# Changing a nanobody side chain by side chain against IscX

The target was the FeS assembly protein IscX.

Target sequence: MNHFEPPIKWSDHEDIAMALYEKFGDDFSEAKIYRIRFTELLEWVLSLPNFEGTREQSTEGHLEQIQAKWVYEWRDNQ

Starting nanobody, numbered sequentially rather than by an antibody scheme: EVQLVESGGGVVQPGGSLRLSCAASGFPLSSYNTYWYRQAAGIERELIASIFRSGRIYYVDSVKGRFTISRDNSENTMYLQMNSLRAEDTGLYYCARKVFIPAGRGRGVAVVYLYWGQGTLVTVSS

Folding the sequences together gives this model.
Amino acid sequence: MNHFEPPIKWSDHEDIAMALYEKFGDDFSEAKIYRIRFTELLEWVLSLPNFEGTREQSTEGHLEQIQAKWVYEWRDNQ
Amino acid sequence: EVQLVESGGGVVQPGGSLRLSCAASGFPLSSYNTYWYRQAAGIERELIASIFRSGRIYYVDSVKGRFTISRDNSENTMYLQMNSLRAEDTGLYYCARKVFIPAGRGRGVAVVYLYWGQGTLVTVSS
Repeated sequence: MNHFEPPIKWSDHEDIAMALYEKFGDDFSEAKIYRIRFTELLEWVLSLPNFEGTREQSTEGHLEQIQAKWVYEWRDNQ
Repeated sequence: EVQLVESGGGVVQPGGSLRLSCAASGFPLSSYNTYWYRQAAGIERELIASIFRSGRIYYVDSVKGRFTISRDNSENTMYLQMNSLRAEDTGLYYCARKVFIPAGRGRGVAVVYLYWGQGTLVTVSS
């Protein structure tokens, strides 16, 4: 089956963060991104259409990296 | 105006090589995820390779080891080097860029789609 976009996995933190920034835009500032509960962030990552990881593969380390990269993405677009 | 113009397609024998170019204007290629797709007759357009803004490169299994994607930021051009070509590689080759229109605060999610060039035809025949 051919995908419309290339797959991303839990280790692709910058690519996940770019997808989250594309989805939420300026609705999430740096402070708001840092306050997202990891249970919510997990569900948002799992819901990305090209994401191929599973819930069982998630770790706090992955989520921390994604959150940090998302803040960088937001900063780079201000 | 954003434009993507593919070139370098042609007729080649199996086992041969071609180098495709994707010249971009109106935006810097280095700032976006960009992609190569192909479409054979009667088949949906399929992703074959991409280069992410991060520099991460992805290939579908059918082209790994034969195709190489690259980018020249000074020429704002993306390339696809195709070696060891096979008949099944015949098709119209497109480059693409993600386009997103950010949602304003309280206006829902951004609109995301792919912008395509017109394509360049590759024919591999014995």

Nothing was measured in the laboratory; all structures and effects on binding were predicted by a model.

## CDR3 and the target's acidic side chains

The first variant changed the binder's Phe100, which rested against target Glu22, to Lys. Interaction with the target was predicted to be essentially unaffected, so the starting design remained the current lead. The lysine still lay against Glu22 and added a salt bridge to target Glu73, which may only have made up for the lost ring.

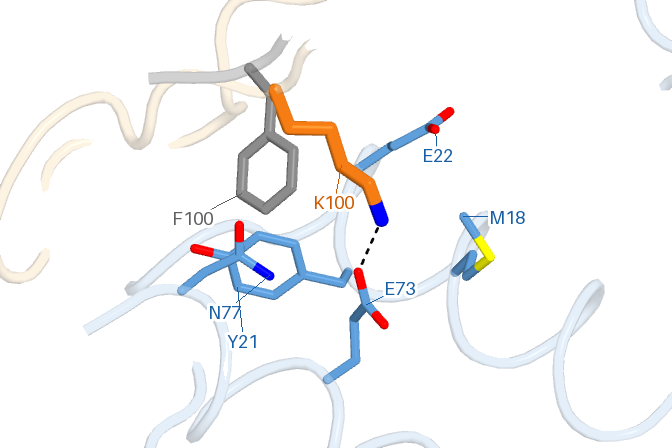
Phe100 to Lys, with the old side chain in gray, the new in orange, and target residues including Glu22 and Glu73 in blue. Throughout, dashed lines are the polar contacts of just the one model drawn; the text follows the consensus of the predictions, so the two can differ.

Further along CDR3, Arg105, which grazed target Asp27, became Ala. Modeled binding was about unchanged, and the change was not kept. The alanine made no lasting contact, suggesting that the arginine had contributed little despite the opposite charge nearby.

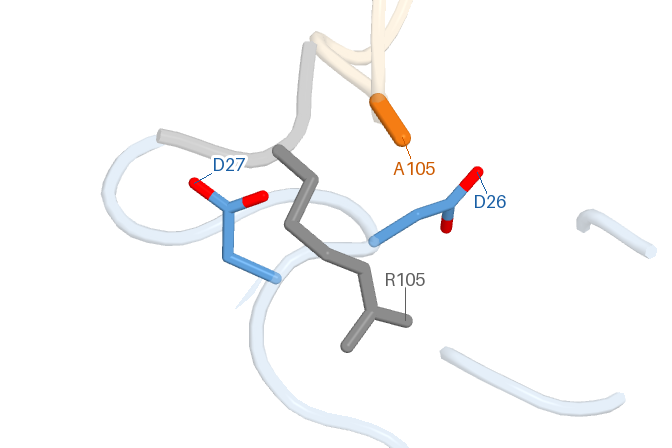
Arg105 to Ala, near target Asp26 and Asp27.

Lys98 in CDR3 lay against target Glu5 and formed salt bridges with both it and Glu22. When Lys98 to Ser was introduced, the predicted complex was weaker, and the current lead kept its lysine. The model could not place this variant reliably, but a short, neutral serine presumably could not bridge the glutamates.

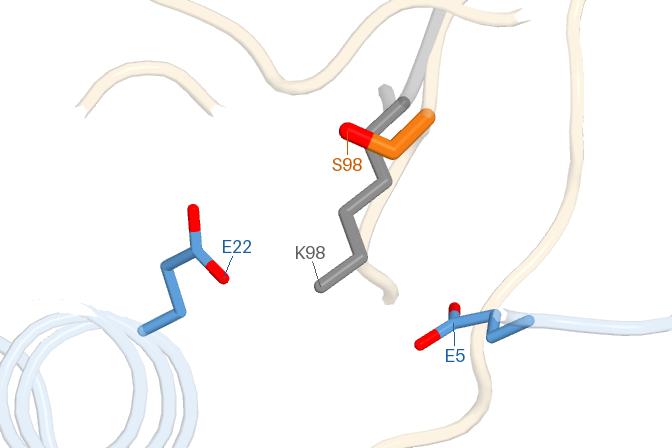
Lys98 to Ser, with target Glu5 and Glu22.

The binder's Arg105, at the fringe of target Asp27, was next changed to Thr. This produced no net change in computed binding and was not carried forward. Like alanine, threonine found no steady partner, again implying that this side chain mattered little.

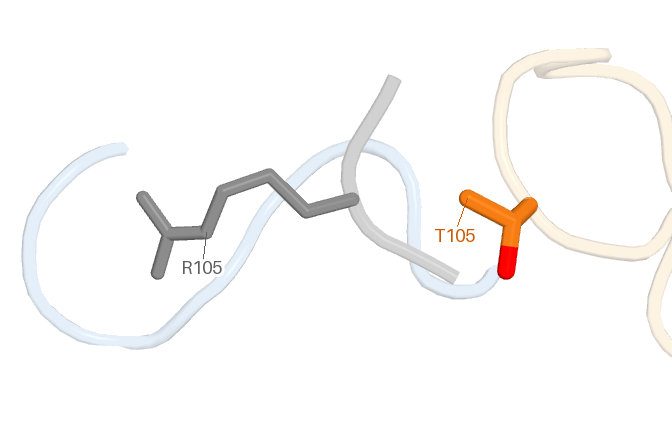
Arg105 to Thr, with no target residue near enough to be drawn.

## The loops around the target's N-terminal region

Leu114, late in CDR3, sat against the ring of target Phe4 and was changed to Glu. The model disfavored the interaction, and leucine stayed. No dependable binding geometry emerged; a carboxylate is costly to strip of water and was probably a poor neighbor for a nonpolar ring.

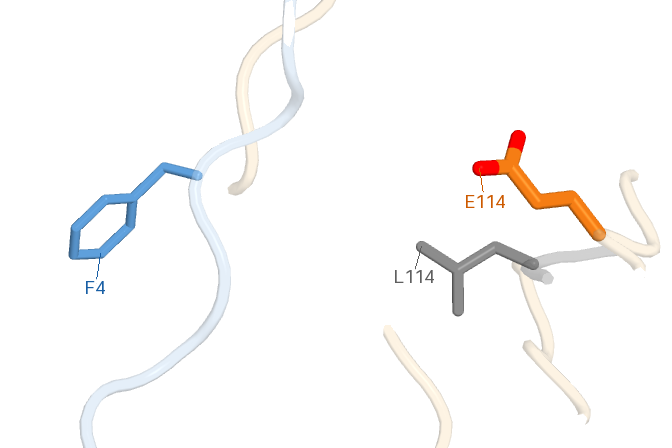
Leu114 to Glu, beside target Phe4.

In CDR2, Arg56 became Lys. The arginine had hydrogen-bonded to the backbone of target Pro7, leaned on Asp12, and formed salt bridges with Asp12 and Asp15. Predicted binding was impaired, and the variant was dropped. Its placement was uncertain, but charge alone seemed insufficient: arginine's broad guanidinium group can span partners that lysine's compact amine may not reach together.

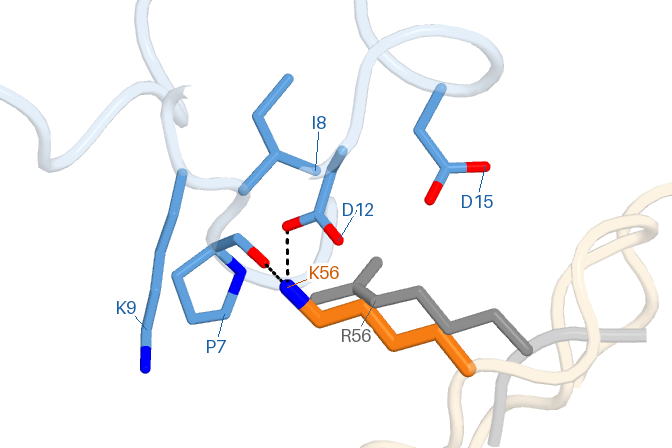
Arg56 to Lys, with target residues including Pro7, Asp12 and Asp15.

Ser54, also in CDR2, lightly brushed target Glu14 and Asp15. With Ser54 changed to Asp, the modeled complex was weaker, so serine was retained. The variant had no well-defined position on the target. A larger side chain may have crowded this spot, with its negative charge adding repulsion from the acidic neighbors.

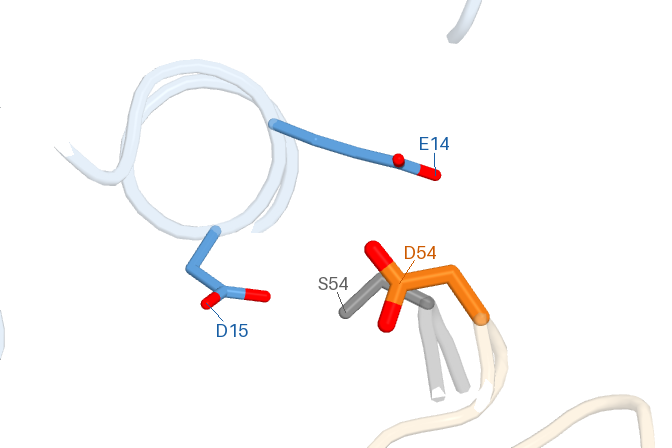
Ser54 to Asp, overlaid on the current lead's pose beside target Glu14 and Asp15.

Pro28 in CDR1, which had no regular contact with the target, was changed to Thr. This brought neither gain nor loss in predicted binding, and the current lead stood. Threonine did not engage the target either, as would be expected of a position outside the interface.

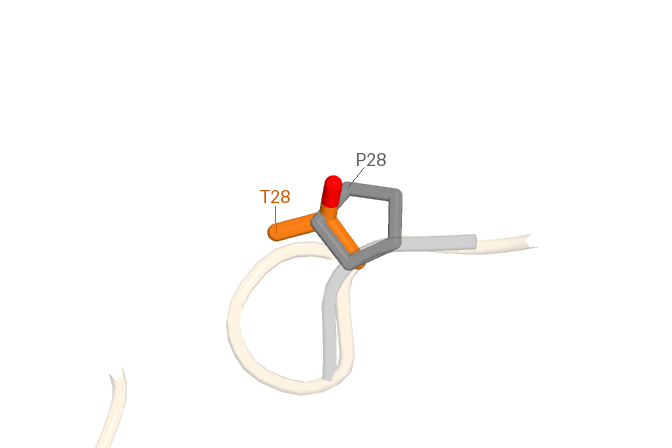
Pro28 to Thr, with no target residue within drawing range.

## CDR2 and CDR3 opposite target Pro6, Asp15 and Glu22

The binder's Phe52, nestled against target Pro6, Ile8 and Asp15, was changed to Tyr. Interaction was predicted to be disfavored, and the change was set aside. The model did not settle on an arrangement. Tyrosine adds only a hydroxyl, so there may have been little spare room around the ring.

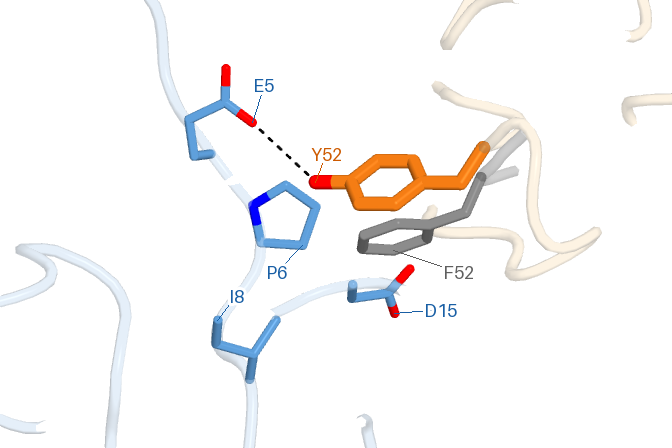
Phe52 to Tyr, among target Glu5, Pro6, Ile8 and Asp15.

The same Phe52 was then changed to Leu, removing the ring from target Pro6, Ile8 and Asp15. Computed binding improved, and this variant became the current lead. Leucine only skimmed Pro6 and Asp15, while the binder's Tyr35 gained a hydrogen bond to target Glu5. Together with the tyrosine result, this suggested that a smaller nonpolar side chain let the neighboring surfaces fit better.

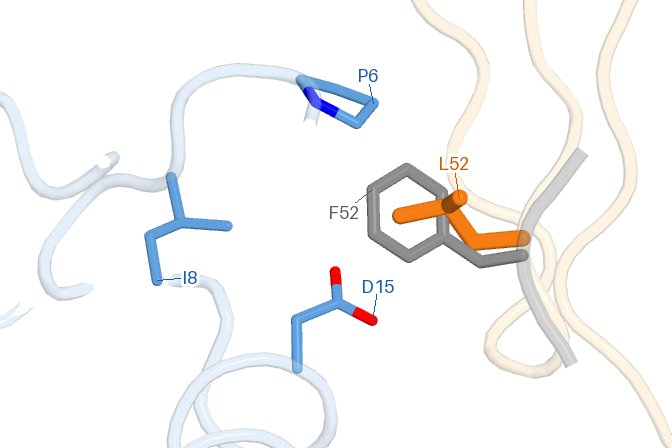
Phe52 to Leu, with target Pro6, Ile8 and Asp15.

The binder's Lys98 still formed salt bridges with target Glu5 and Glu22. When it was changed to Arg, the complex was predicted to be weaker, and lysine stayed. Arginine made the same bridges, so the contacts did not explain the loss. With serine also disfavored, the site perhaps needed lysine's slim shape as well as its charge.

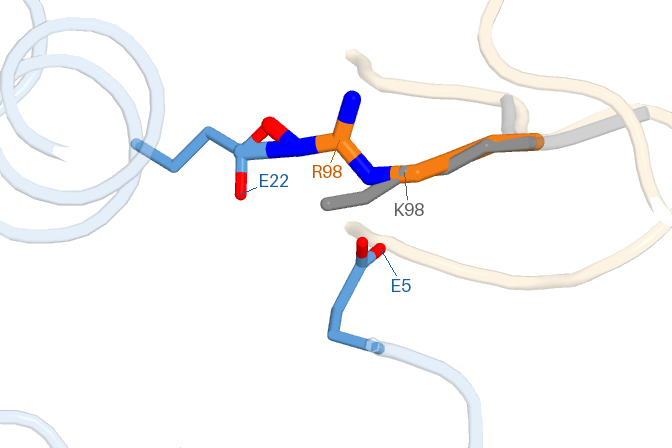
Lys98 to Arg, with target Glu5 and Glu22.

In the current lead, Ser54 now pressed against target Glu14 and hydrogen-bonded to Asp15. Changing Ser54 to Thr produced a large loss in predicted binding, and the variant was discarded. Its contacts could not be read with confidence. Threonine keeps a hydroxyl but adds a methyl branch, which, like the aspartate result, pointed to a cramped site.

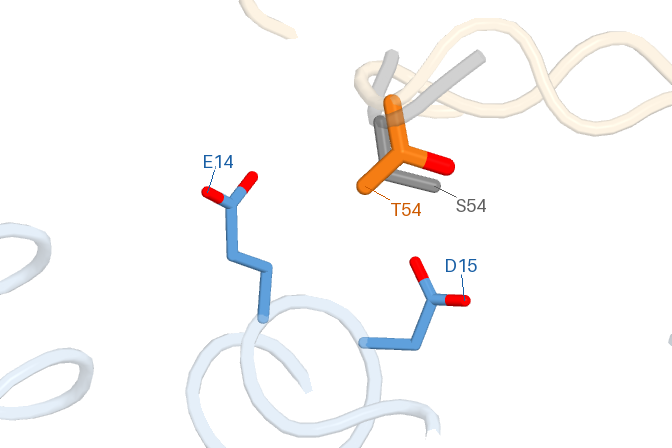
Ser54 to Thr, beside target Glu14 and Asp15.

## CDR1 beside target Glu5

The binder's Tyr35, now hydrogen-bonded to target Glu5, was changed to Asn. The model favored the interaction, and Asn35 joined Leu52 in the current lead. Asparagine gave up that bond and only grazed target Phe4, but packing appeared elsewhere: binder Leu47 against target Glu5, binder Lys98 against target Glu22, and binder Trp116 against target Phe4. Removing a bulky ring probably let the surfaces draw closer, outweighing the lost hydrogen bond.

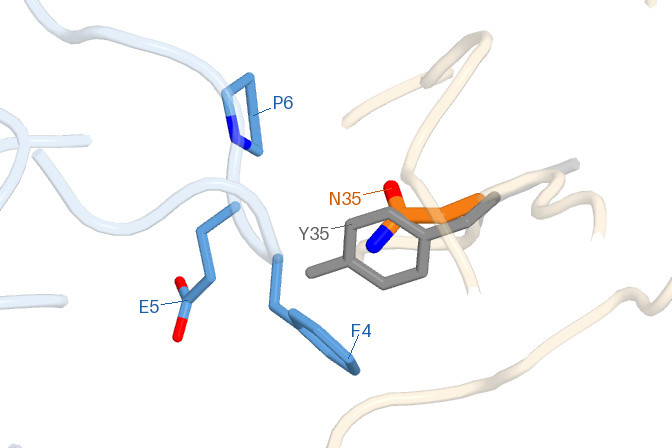
Tyr35 to Asn, near target Phe4, Glu5 and Pro6.

## Along the target from Glu14 to Asp26

Val112 in CDR3, without a persistent target contact, became Ile. Expected binding was much the same, and valine was kept. Isoleucine also made no steady contact, so its extra carbon apparently added no useful packing.

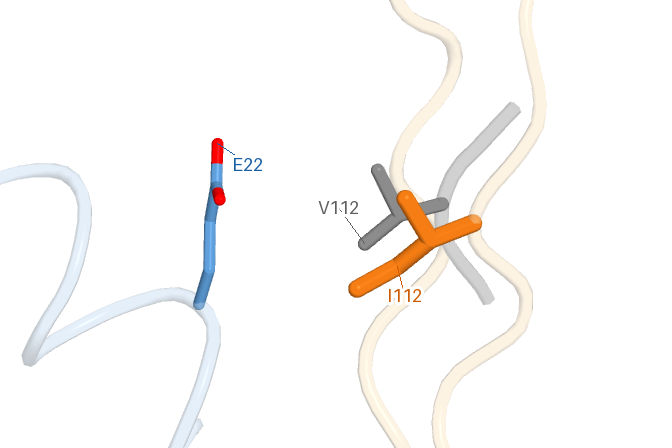
Val112 to Ile, near target Glu22.

The binder's Ser54, still against target Glu14 and bonded to Asp15, was changed to Asn. The predicted complex was far weaker, and serine remained. Asparagine hydrogen-bonded to target Asp12 instead, and the nanobody shifted, losing the packing of its Leu52 on target Pro6 and its Lys98 on target Glu22. Aspartate, threonine and asparagine are all larger than serine, so limited space was a plausible common cause.

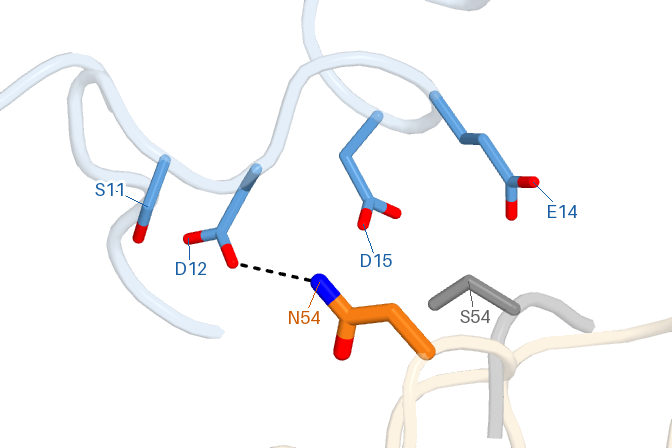
Ser54 to Asn, with target Ser11, Asp12, Glu14 and Asp15.

Pro102 in CDR3 made only glancing contact with target Tyr21 and Asp26. Introduced into the current lead, Pro102 to Ala produced a large loss in modeled binding and was not kept. Alanine had no stable contact, while binder Leu52 gained packing against target Asp15. These differences did not account for the loss; proline's rigid backbone may have been holding the long loop in shape.

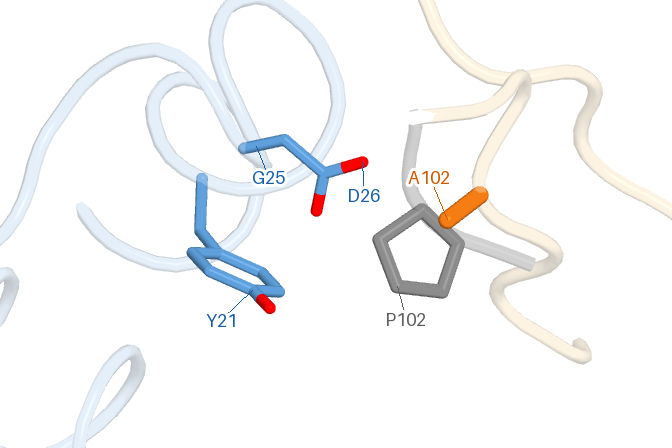
Pro102 to Ala, near target Tyr21, Gly25 and Asp26.

Ala110 in CDR3, which by this stage had no steady hold on the target, was changed to Gly. Interaction was predicted to be favored, and the current lead took on Gly110 alongside Asn35 and Leu52. Glycine made no lasting contact itself, but the backbone of binder Gly104 gained a hydrogen bond to target Asp26, and binder Val109 settled against target Lys23 and Phe24. Glycine's backbone freedom likely helped the loop follow the target's surface.

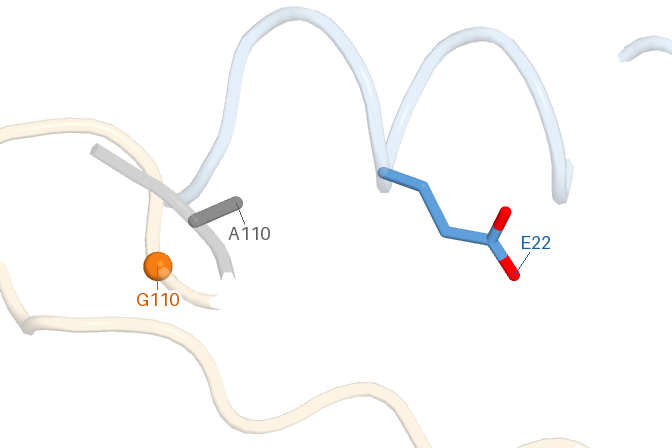
Ala110 to Gly, with target Glu22.

## CDR2 against the target's prolines

The binder's Tyr58, which lay against target Pro6 and Pro7, was changed to Asn. Predicted binding was severely impaired, and tyrosine was retained. The model found no trustworthy placement for the variant. Aromatic rings pair well with proline rings, and a small polar amide probably could not replace that surface.

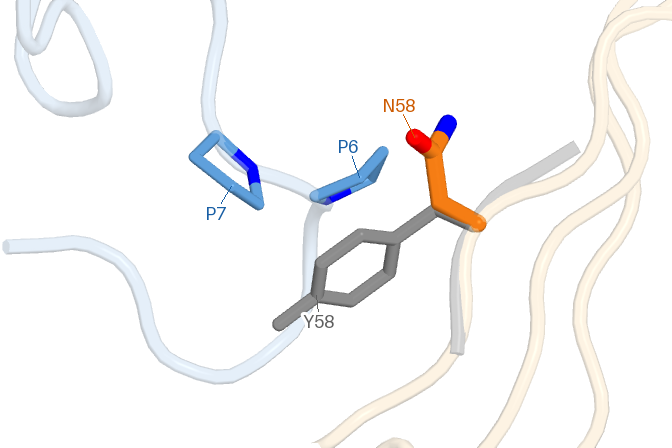
Tyr58 to Asn, overlaid on the current lead's pose beside target Pro6 and Pro7.

## The whole interface

The best design carried Tyr35 to Asn, Phe52 to Leu and Ala110 to Gly. It was predicted to bind far better than the starting nanobody, and its interface was modeled with confidence.

Final sequence: EVQLVESGGGVVQPGGSLRLSCAASGFPLSSYNTNWYRQAAGIERELIASILRSGRIYYVDSVKGRFTISRDNSENTMYLQMNSLRAEDTGLYYCARKVFIPAGRGRGVGVVYLYWGQGTLVTVSS

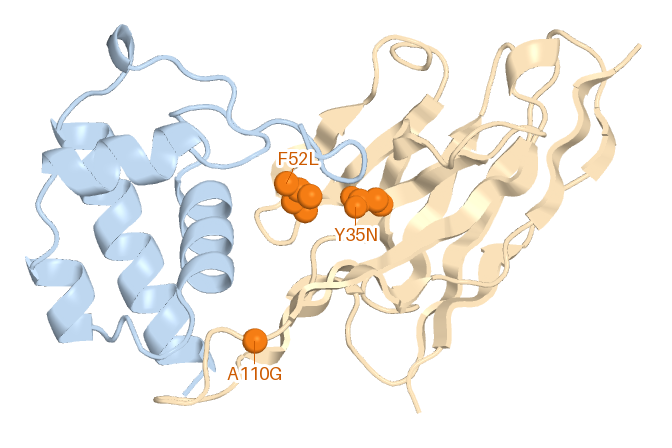
The final complex, with the target in pale blue, the binder in pale orange and the changed side chains as orange spheres.

The predictions favored a binder that met the target's acidic residues with particular side chains: Arg56 for target Asp12 and Asp15, and Lys98 for target Glu5 and Glu22. Arginine and lysine were not interchangeable at either site. The binder's Arg53, never varied, bridged target Glu14 and Glu73, while its small Ser54 supplied a hydrogen bond to target Asp15.

They also favored nonpolar cover for the target's N-terminal stretch, with an aromatic Tyr58 on target Pro6 and Pro7 and a hydrophobic Leu114 on target Phe4, joined by framework Tyr37, Leu47 and Trp116. Binder positions 35 and 52 did better with the smaller Asn and Leu, and CDR3 did best with proline at 102 and glycine at 110.

By these predictions, the changes to avoid in the binder were added bulk at 52 or 54, negative charge at 54 or 114, and the loss of Arg56, Tyr58, Lys98 or Pro102. The substitutions tried at 28, 100, 105 and 112 made little difference.